# Antibody mutations against RNA polymerase subunit H

The target is DNA-directed RNA polymerase subunit H from an unclassified member of Candidatus Micrarchaeota. Its site combines an acidic, glycine-containing loop with neighbouring strands, and the binder is an antibody Fv. All structures and outcomes here come from computation, not from experimental measurement.

Target sequence: MVGKGFKHFLLPRVELEKNPEAILKKLKLDSVKRLPRVKAEDPSLEGIECKPGDMVRVENKNPVTGLKEEYYRVVVE

Starting design: VH: QVQLVQSGAEVKKPGASVKVSCKAFGYTFDDHIIHWVRQAPGQGLEWVGWISTSSGKARYAQKFQGRVTMTRDTSISTAYMELSRLRSDDTAVYYCARNLNRTASAPFGYWGQGTMVTVSS VL: DIQMTQSPSSVSASVGDRVTIACQASQSIDDYLNWYQQRPGKAPQLLIYKASTLQSGVPSRFSGSGSGTDFTLTINSLQPEDFATYYCQQTDSGDLTFGGGTKLEIK

Predicted complex (target, then binder):
């Protein structure tokens, strides 16, 4: 369930990365396999048609600085 | 290009069920979510729910919880919506729609032609 | 659920007029707001998404603006083919919800 009522603000906003090659270049990584993993069944991926190997961008708010931070993860089974 | 073709009109009695199909063409079916939207005669649009075509998991609008079931058959690129315990106020055109991209929060860029479901005694 | 309130419910205008249709969300939806056009007897068609982005093939006389709770659709030079009902839709959270629609009549 995308944005599960009040609970949606407790989950990070997640988006499918359109250009994973550009992100790998920016991060100086040779493969998505170097990224932290997230299971395809993870609740934060609800409403996204993800497949193993997809890169997702996770947006969190840093609780100390209050700034938005973006992280990348690779979808696994 | 992308096309969603729905099954034909249905006439049902109160208490029956209806199953509407939506066959997809022109794209990889299990890459995209399918939504269902209905419109009673002279009324606005009402979201019924969506189904993940890759996993088969569905989310239903609260109003339809317990009466609607969404399924798909990836081998024939077809999504289904079944609505049970029909009432006269379920009379509507039922549309399937696909998001512009792989995310349910994206706009609905592609729509089926609609299926009229009439519930009358 | 986020309620979407459209106003006016109907409007009558002449060819060449500028028409503005309002849509208000019951809570902030940032820019997760889409506009659809529905001609009589037809399925809806996407006009604008992310509040202000025109869908491919949509004439430039259509524009959208707003963020948060208040949004507008503007048609700058009304044409006869713009006779339709217009719906806003939020996709930010909860059940996806449409506004009640605005019927535009050309006179």
């Amino acid at each position: 369930m995308v944005g599960k009522g009040f609970k949606h603000f407790l989950l990070p906003r997640v988006e499918l990365e359109k250009n994973p090659e550009a992100i790998l270049k920016k991060l100086k990584l040779d493969s998505v396999k170097r990224l932290p993993r997230v299971k395809a069944e993870d609740p934060s991926l609800e409403g996204i048609e993800c497949k193993p190997g997809d890169m997702v961008r996770v947006e969190n708010k840093n609780p100390v600085t209050g700034l938005k931070e973006e992280y990348y993860r690779v979808v696994v089974e | 290009q992308v096309q969603l073709v729905q099954s034909g009109a249905e006439v049902k009695k109160p208490g029956a069920s209806v199953k509407v199909s939506c066959k997809a063409f022109g794209y990889t079916f299990d890459d995209h979510i399918i939504h269902w939207v209905r419109q009673a005669p002279g009324q606005g649009l009402e979201w019924v729910g969506w189904i993940s075509t890759s996993s088969g998991k569905a989310r239903y609008a609260q109003k339809f919880q317990g009466r609607v079931t969404m399924t798909r058959d990836t081998s024939i690129s077809t999504a289904y919506m079944e609505l049970s315990r029909l009432r006269s106020d379920d009379t509507a055109v039922y549309y399937c729609a696909r998001n512009l991209n792989r995310t349910a929060s994206a706009p609905f860029g592609y729509w089926g032609q609609g299926t009229m479901v009439t519930v009358s005694s | 659920d986020i309620q979407m309130t459209q106003s006016p419910s109907s409007v009558s205008a002449s060819v060449g007029d500028r028409v503005t249709i309002a849509c208000q969300a019951s809570q902030s939806i940032d820019d997760y707001l889409n506009w659809y056009q529905q001609r009589p007897g037809k399925a809806p068609q996407l006009l604008i998404y992310k509040a202000s982005t025109l869908q491919s093939g949509v004439p430039s006389r259509f524009s959208g603006s707003g963020s948060g709770t208040d949004f507008t659709l503007t048609i700058n030079s009304l044409q006869p083919e713009d006779f339709a009902t217009y719906y806003c839709q939020q996709t930010d959270s909860g059940d996806l919800t449409f506004g009640g629609g605005t019927k535009l009549e050309i006179k």

The prefixes H: and L: mark the antibody's heavy and light chains, and target residues have no prefix. Numbering is sequential along each chain.

At the start, the heavy chain covers the loop from Glu46 to Lys51 and also reaches Leu16, Glu41 and Asp54, while the light chain meets Arg13 on a strand. Each mutant is made from and compared with the current lead, the best design so far.

1. What does L:Y32D do in CDR-L1? Predicted binding is essentially unchanged, and the starting design stays the current lead. The tyrosine lies against Arg13 and hydrogen-bonds to it, whereas the shorter aspartate hardly reaches it, and the antibody shifts position. The contacts do not explain why this loss costs so little.

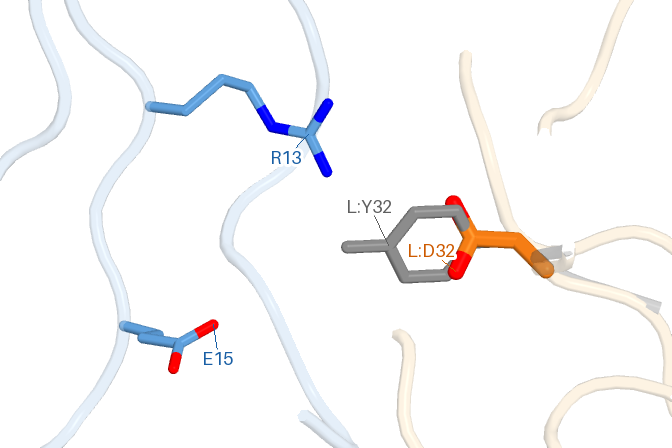
L:Y32D near Arg13 and Glu15, with the old side chain gray, the new one orange and target residues blue. The close-ups each come from a single predicted structure, whose polar contacts are dashed; the text follows the consensus of the predictions, so the two can differ.

2. How does H:T53F fare in CDR-H2? Predicted affinity falls, and the mutation is dropped. H:Thr53 hydrogen-bonds to Glu49 through both backbone and side chain. The mutant cannot be placed reliably on the target, so its contacts are unknown, but a phenyl ring may be too bulky beside Glu49.

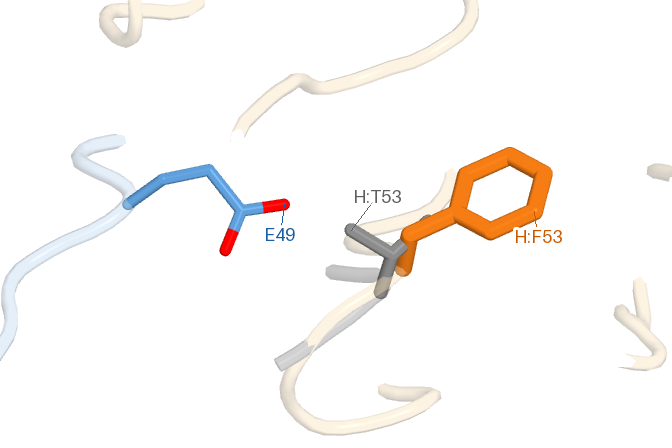
H:T53F beside target Glu49.

3. What follows from H:R102W in CDR-H3? It is predicted to be severely damaging, so the arginine stays. H:Arg102 rests on Leu16, pairs its backbone with that of Glu49 and forms a salt bridge with Asp54. No dependable binding mode emerges with tryptophan, plausibly because a rigid, neutral ring cannot replace a long, positive side chain.

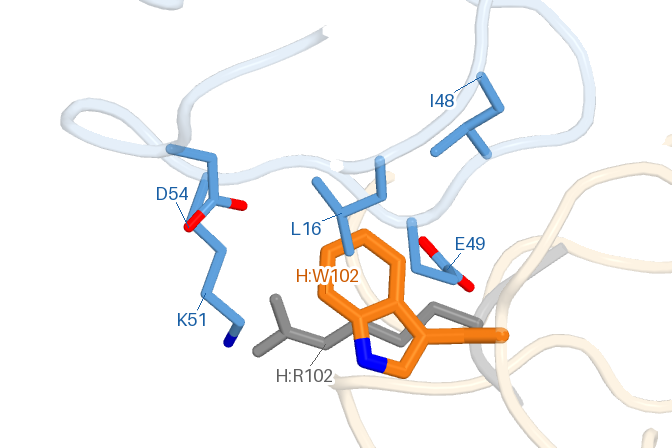
H:R102W laid onto the earlier design's pose, with target Leu16, Ile48, Glu49, Lys51 and Asp54.

4. Does H:I51T in CDR-H2 alter the fit? The mutation is predicted to be tolerated, without a gain that would carry it forward. Either residue only grazes Glu49. Elsewhere, the L:Asp92 backbone gains a hydrogen bond to Arg13, while H:Asp30 loses its salt bridge with Lys51 and H:Arg102 approaches that lysine's like charge. These changes may offset one another.

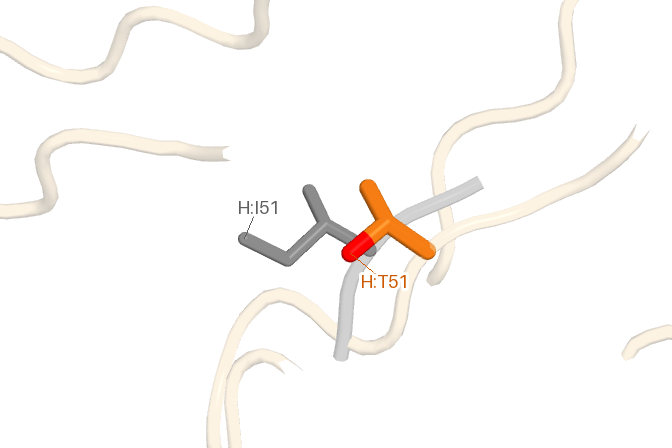
H:I51T, with no target residue close enough to draw.

5. What happens with H:S52K in CDR-H2? Predicted affinity rises, and this mutant becomes the current lead. Serine hydrogen-bonds to Glu49; lysine instead lies along Glu49 and bonds to the backbone of Glu46 and Ile48. Its reach probably helps, since a terminal ammonium group suits exposed loop carbonyls. Meanwhile, L:Asp30 gains a salt bridge with Lys68 and L:Tyr32 settles against Glu15, though H:Asp30 loses its bridge to Lys51.

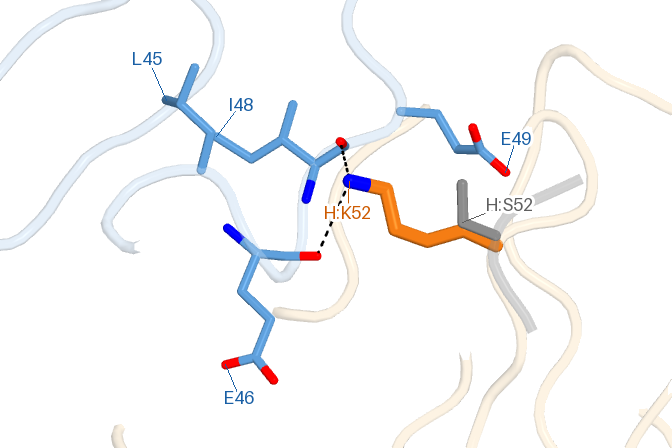
H:S52K with target Leu45, Glu46, Ile48 and Glu49.

6. What is the effect of removing a methyl group with H:T53S? Predicted binding is about the same, and threonine is retained. Serine keeps the backbone hydrogen bond to Glu49 but loses the side-chain bond, which suggests that the latter is dispensable.

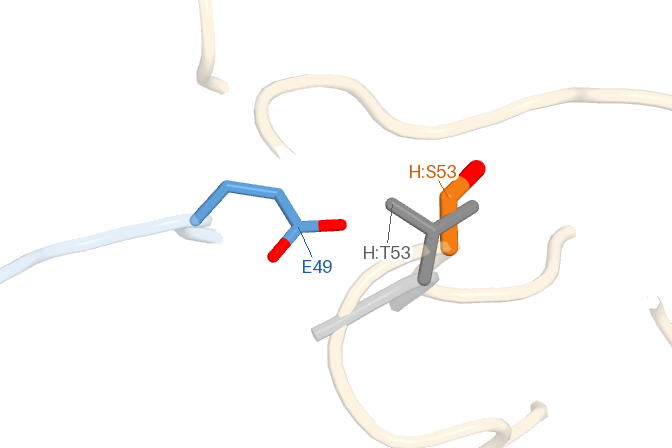
H:T53S next to target Glu49.

7. How does the complex respond to H:I33N in CDR-H1? The modelled interface deteriorates sharply, and the current lead stands. H:Ile33 sits against Gly47 and Glu49, where glycine's lack of a side chain allows a close approach. The asparagine mutant has no trustworthy placement, perhaps because a polar amide replaces that nonpolar contact poorly.

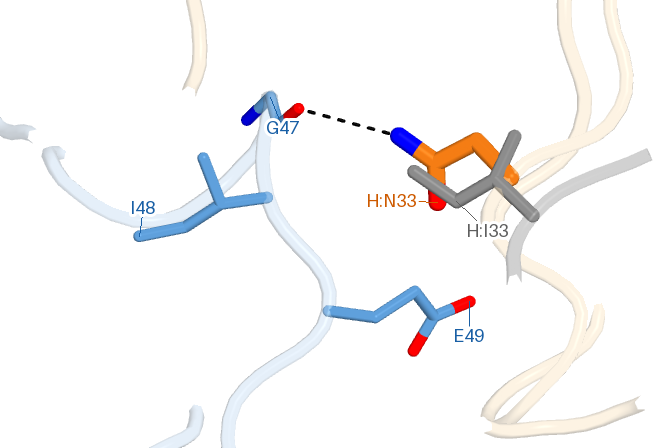
H:I33N with target Gly47, Ile48 and Glu49.

8. And H:I33D at the same position? Predicted binding is greatly reduced, so isoleucine stays. Again the antibody's placement is uncertain. Aspartate might repel Glu49, but neutral asparagine also fares badly, so lost packing on Gly47 and Glu49 is the likelier shared cause.

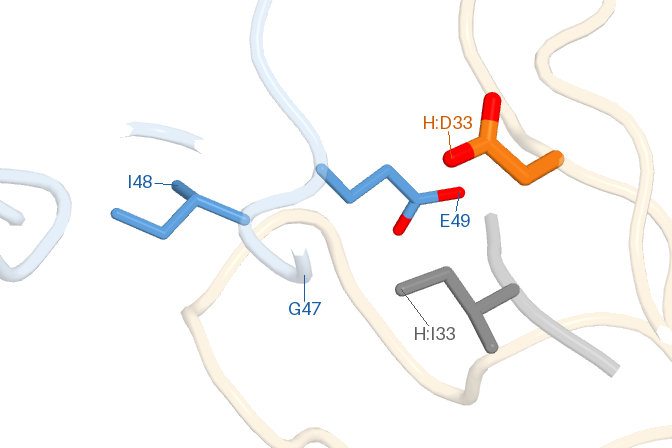
H:I33D beside target Gly47, Ile48 and Glu49.

9. What comes of H:D30T in CDR-H1? Predicted affinity holds roughly steady, and the mutation is not kept. In the current lead, H:Asp30 no longer pairs with Lys51 and only brushes Glu49, as does threonine. L:Tyr32 loses its packing against Glu15 at no evident cost.

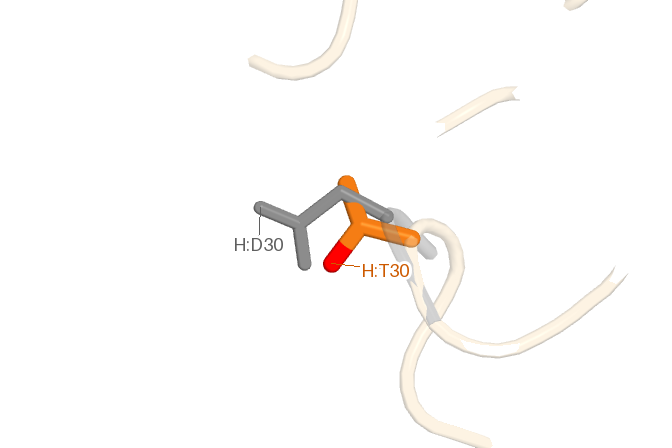
H:D30T, with no target residue within drawing range.

10. How does L:D92Y perform in CDR-L3? It is predicted to strengthen binding and joins H:S52K in the current lead. Aspartate's salt bridge with Arg13 gives way to tyrosine packing and a hydrogen bond from the antibody backbone to the same arginine. An aromatic ring offers arginine a broad surface, which may be worth more here than a charge pair competing with water.

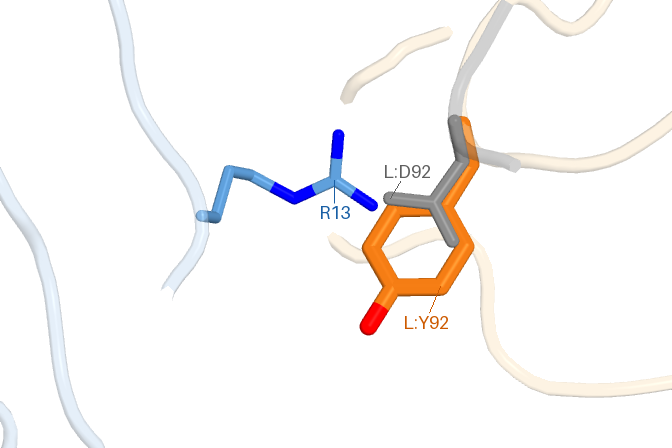
L:D92Y beside target Arg13.

11. What does H:T103M do in CDR-H3? The modelled interface improves, making this mutant the current lead. Threonine only skims Glu15, Leu16, Gly47 and Ile48, whereas methionine packs against Glu15, Leu16 and Ile48. Its longer, flexible, nonpolar side chain appears to fill space between strand and loop.

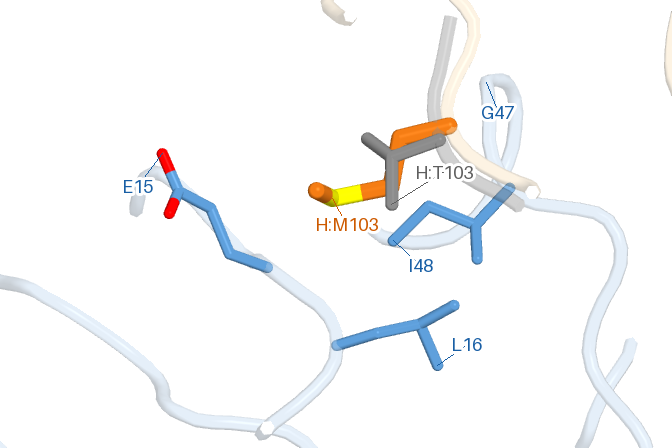
H:T103M among target Glu15, Leu16, Gly47 and Ile48.

12. What about H:R102I next door? Predicted affinity falls steeply, and the mutation is discarded. Here arginine lies against Leu16 and Glu49, hydrogen-bonds to the Glu49 backbone and pairs with Asp54. Isoleucine, like tryptophan, yields no reliable complex, suggesting that hydrophobic surface cannot stand in for arginine's charge and hydrogen bonding.

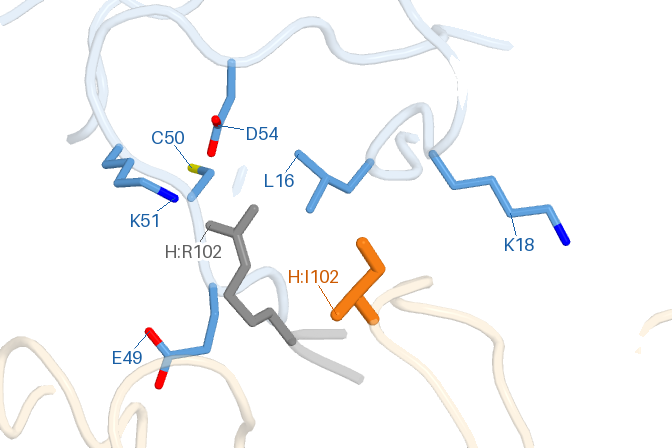
H:R102I with target Leu16, Lys18, Glu49, Cys50, Lys51 and Asp54.

13. How does H:A104W affect CDR-H3? It is predicted to weaken binding greatly, so alanine remains. Both residues rest on Gly47 and share a backbone-to-backbone hydrogen bond with it, so the contacts leave the result unexplained. Strain from fitting a large ring so near the loop is one possibility.

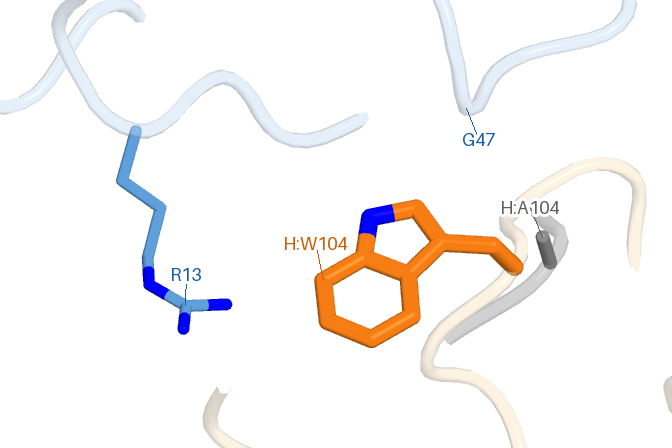
H:A104W near target Arg13 and Gly47.

14. What results from H:M103F? Predicted binding is much reduced, and methionine is retained. Phenylalanine still meets Leu16 and Ile48 but trades Glu15 for Gly3, Lys4 and Gly5 as the antibody shifts. H:Asp30 regains its salt bridge with Lys51, yet L:Tyr32 loses a hydrogen bond to Glu15, and L:Tyr92 loses both its packing and its backbone bond to Arg13. The rigid ring seems to fit only at the light chain's expense.

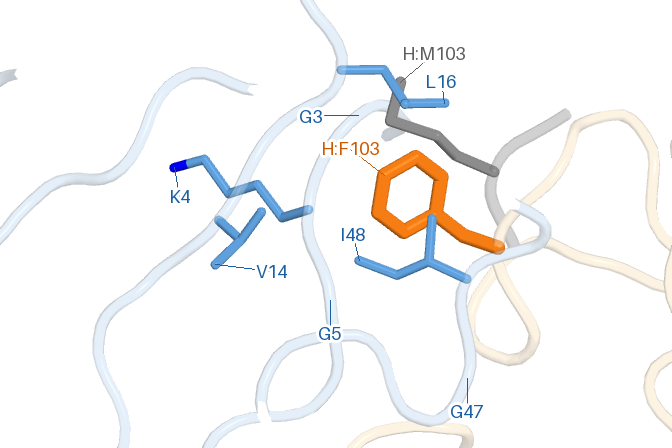
H:M103F with target Gly3, Lys4, Gly5, Val14, Leu16, Gly47 and Ile48.

15. Does lengthening an acidic side chain with H:D30E make a difference? The change is predicted to be tolerated, leaving the current lead in place. Glutamate, like aspartate, makes only glancing contact with Glu49, and its extra reach brings no new partner.

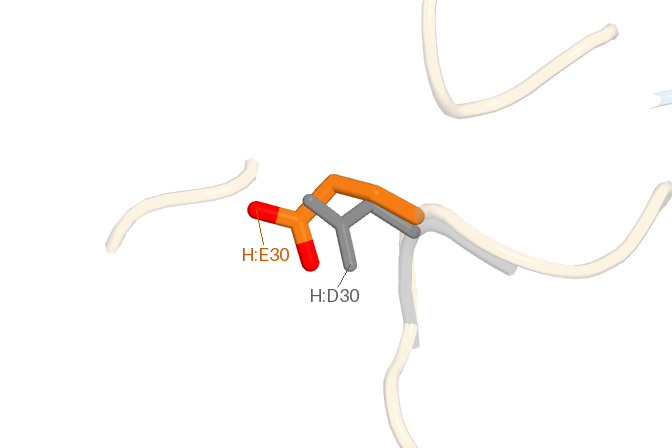
H:D30E, with no target residue near enough to show.

16. What happens when H:D30I makes that position nonpolar? Predicted binding is effectively unchanged, and aspartate stays. Isoleucine also scarcely meets Glu49, and H:Arg102 moves near the like-charged Lys51 without apparent penalty. This position seems too peripheral for its chemistry to matter much.

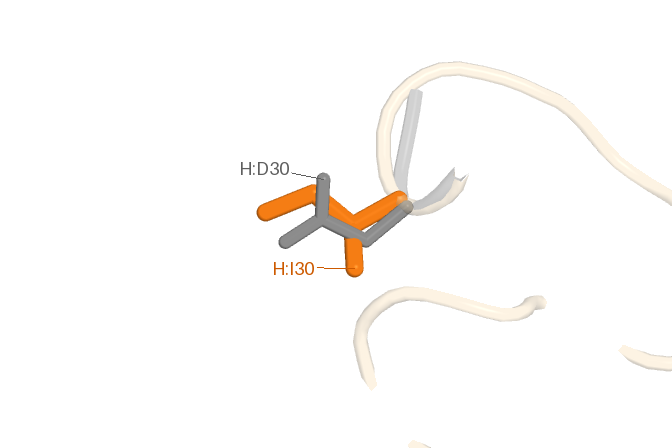
H:D30I, with no target residue close enough to appear.

17. How does H:K52H fare in CDR-H2? The modelled interface deteriorates severely, so lysine is kept. Histidine retains the bond to the Glu46 backbone, packs against Ile48 and Glu49 and hydrogen-bonds to Glu49, but lacks lysine's bond to the Ile48 backbone. L:Tyr32 gains a hydrogen bond to Arg13, while L:Tyr92 stops packing there. A shorter, mostly neutral ring probably suits this acidic loop less well than a flexible cation, though the contacts hardly account for so large a drop.

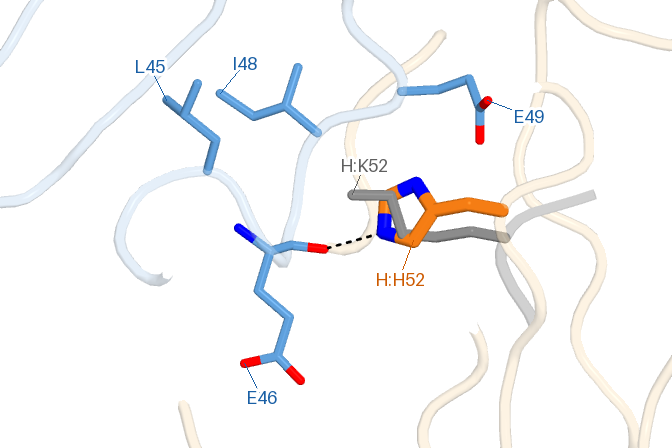
H:K52H with target Leu45, Glu46, Ile48 and Glu49.

The best design overall carries H:S52K/H:T103M/L:D92Y. Its predicted binding is greatly improved over the start, and its interface is modelled with moderate confidence.

Final design: VH: QVQLVQSGAEVKKPGASVKVSCKAFGYTFDDHIIHWVRQAPGQGLEWVGWIKTSSGKARYAQKFQGRVTMTRDTSISTAYMELSRLRSDDTAVYYCARNLNRMASAPFGYWGQGTMVTVSS VL: DIQMTQSPSSVSASVGDRVTIACQASQSIDDYLNWYQQRPGKAPQLLIYKASTLQSGVPSRFSGSGSGTDFTLTINSLQPEDFATYYCQQTYSGDLTFGGGTKLEIK

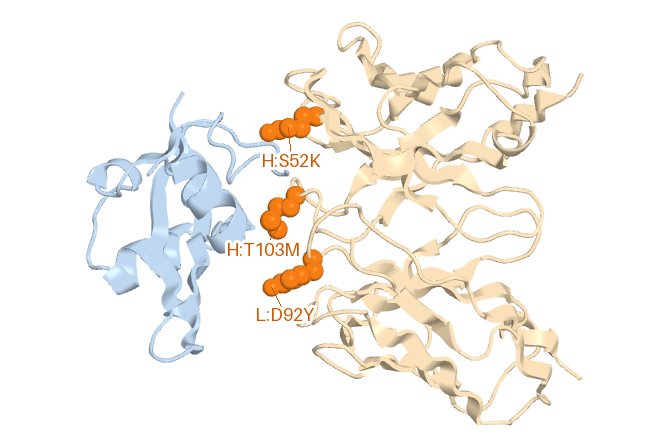
The whole final complex, with the target pale blue, the antibody pale orange and side chains that differ from the start as orange spheres.

The predictions favour a binder that fits closely around the target loop from Glu46 to Lys51. They prefer long, positive side chains at H:Lys52, which reaches the loop backbone, and H:Arg102, which pairs with Asp54. Against Gly47 they favour nonpolar H:Ile33 and small H:Ala104, and between Leu16 and Ile48 the flexible H:Met103. At Arg13, aromatic L:Tyr92 is preferred to aspartate.

Other modelled contacts surround this core. H:Thr53 and H:Ser54 hydrogen-bond to Glu49, H:Trp50 covers Glu46 and Gly47, and L:Tyr32 meets Arg13 and Glu15. Salt bridges join H:Asp31 to Lys51, H:Arg59 to Glu46 and L:Asp30 to Lys68, although no mutant tests them directly.

H:Asp30, H:Ile51 and L:Tyr32 tolerate the replacements tried, and H:Thr53 accepts serine. The predictions argue against polar substitutes for H:Ile33, hydrophobic substitutes for H:Arg102, histidine in place of H:Lys52, and bulky rings in place of H:Thr53, H:Met103 or H:Ala104.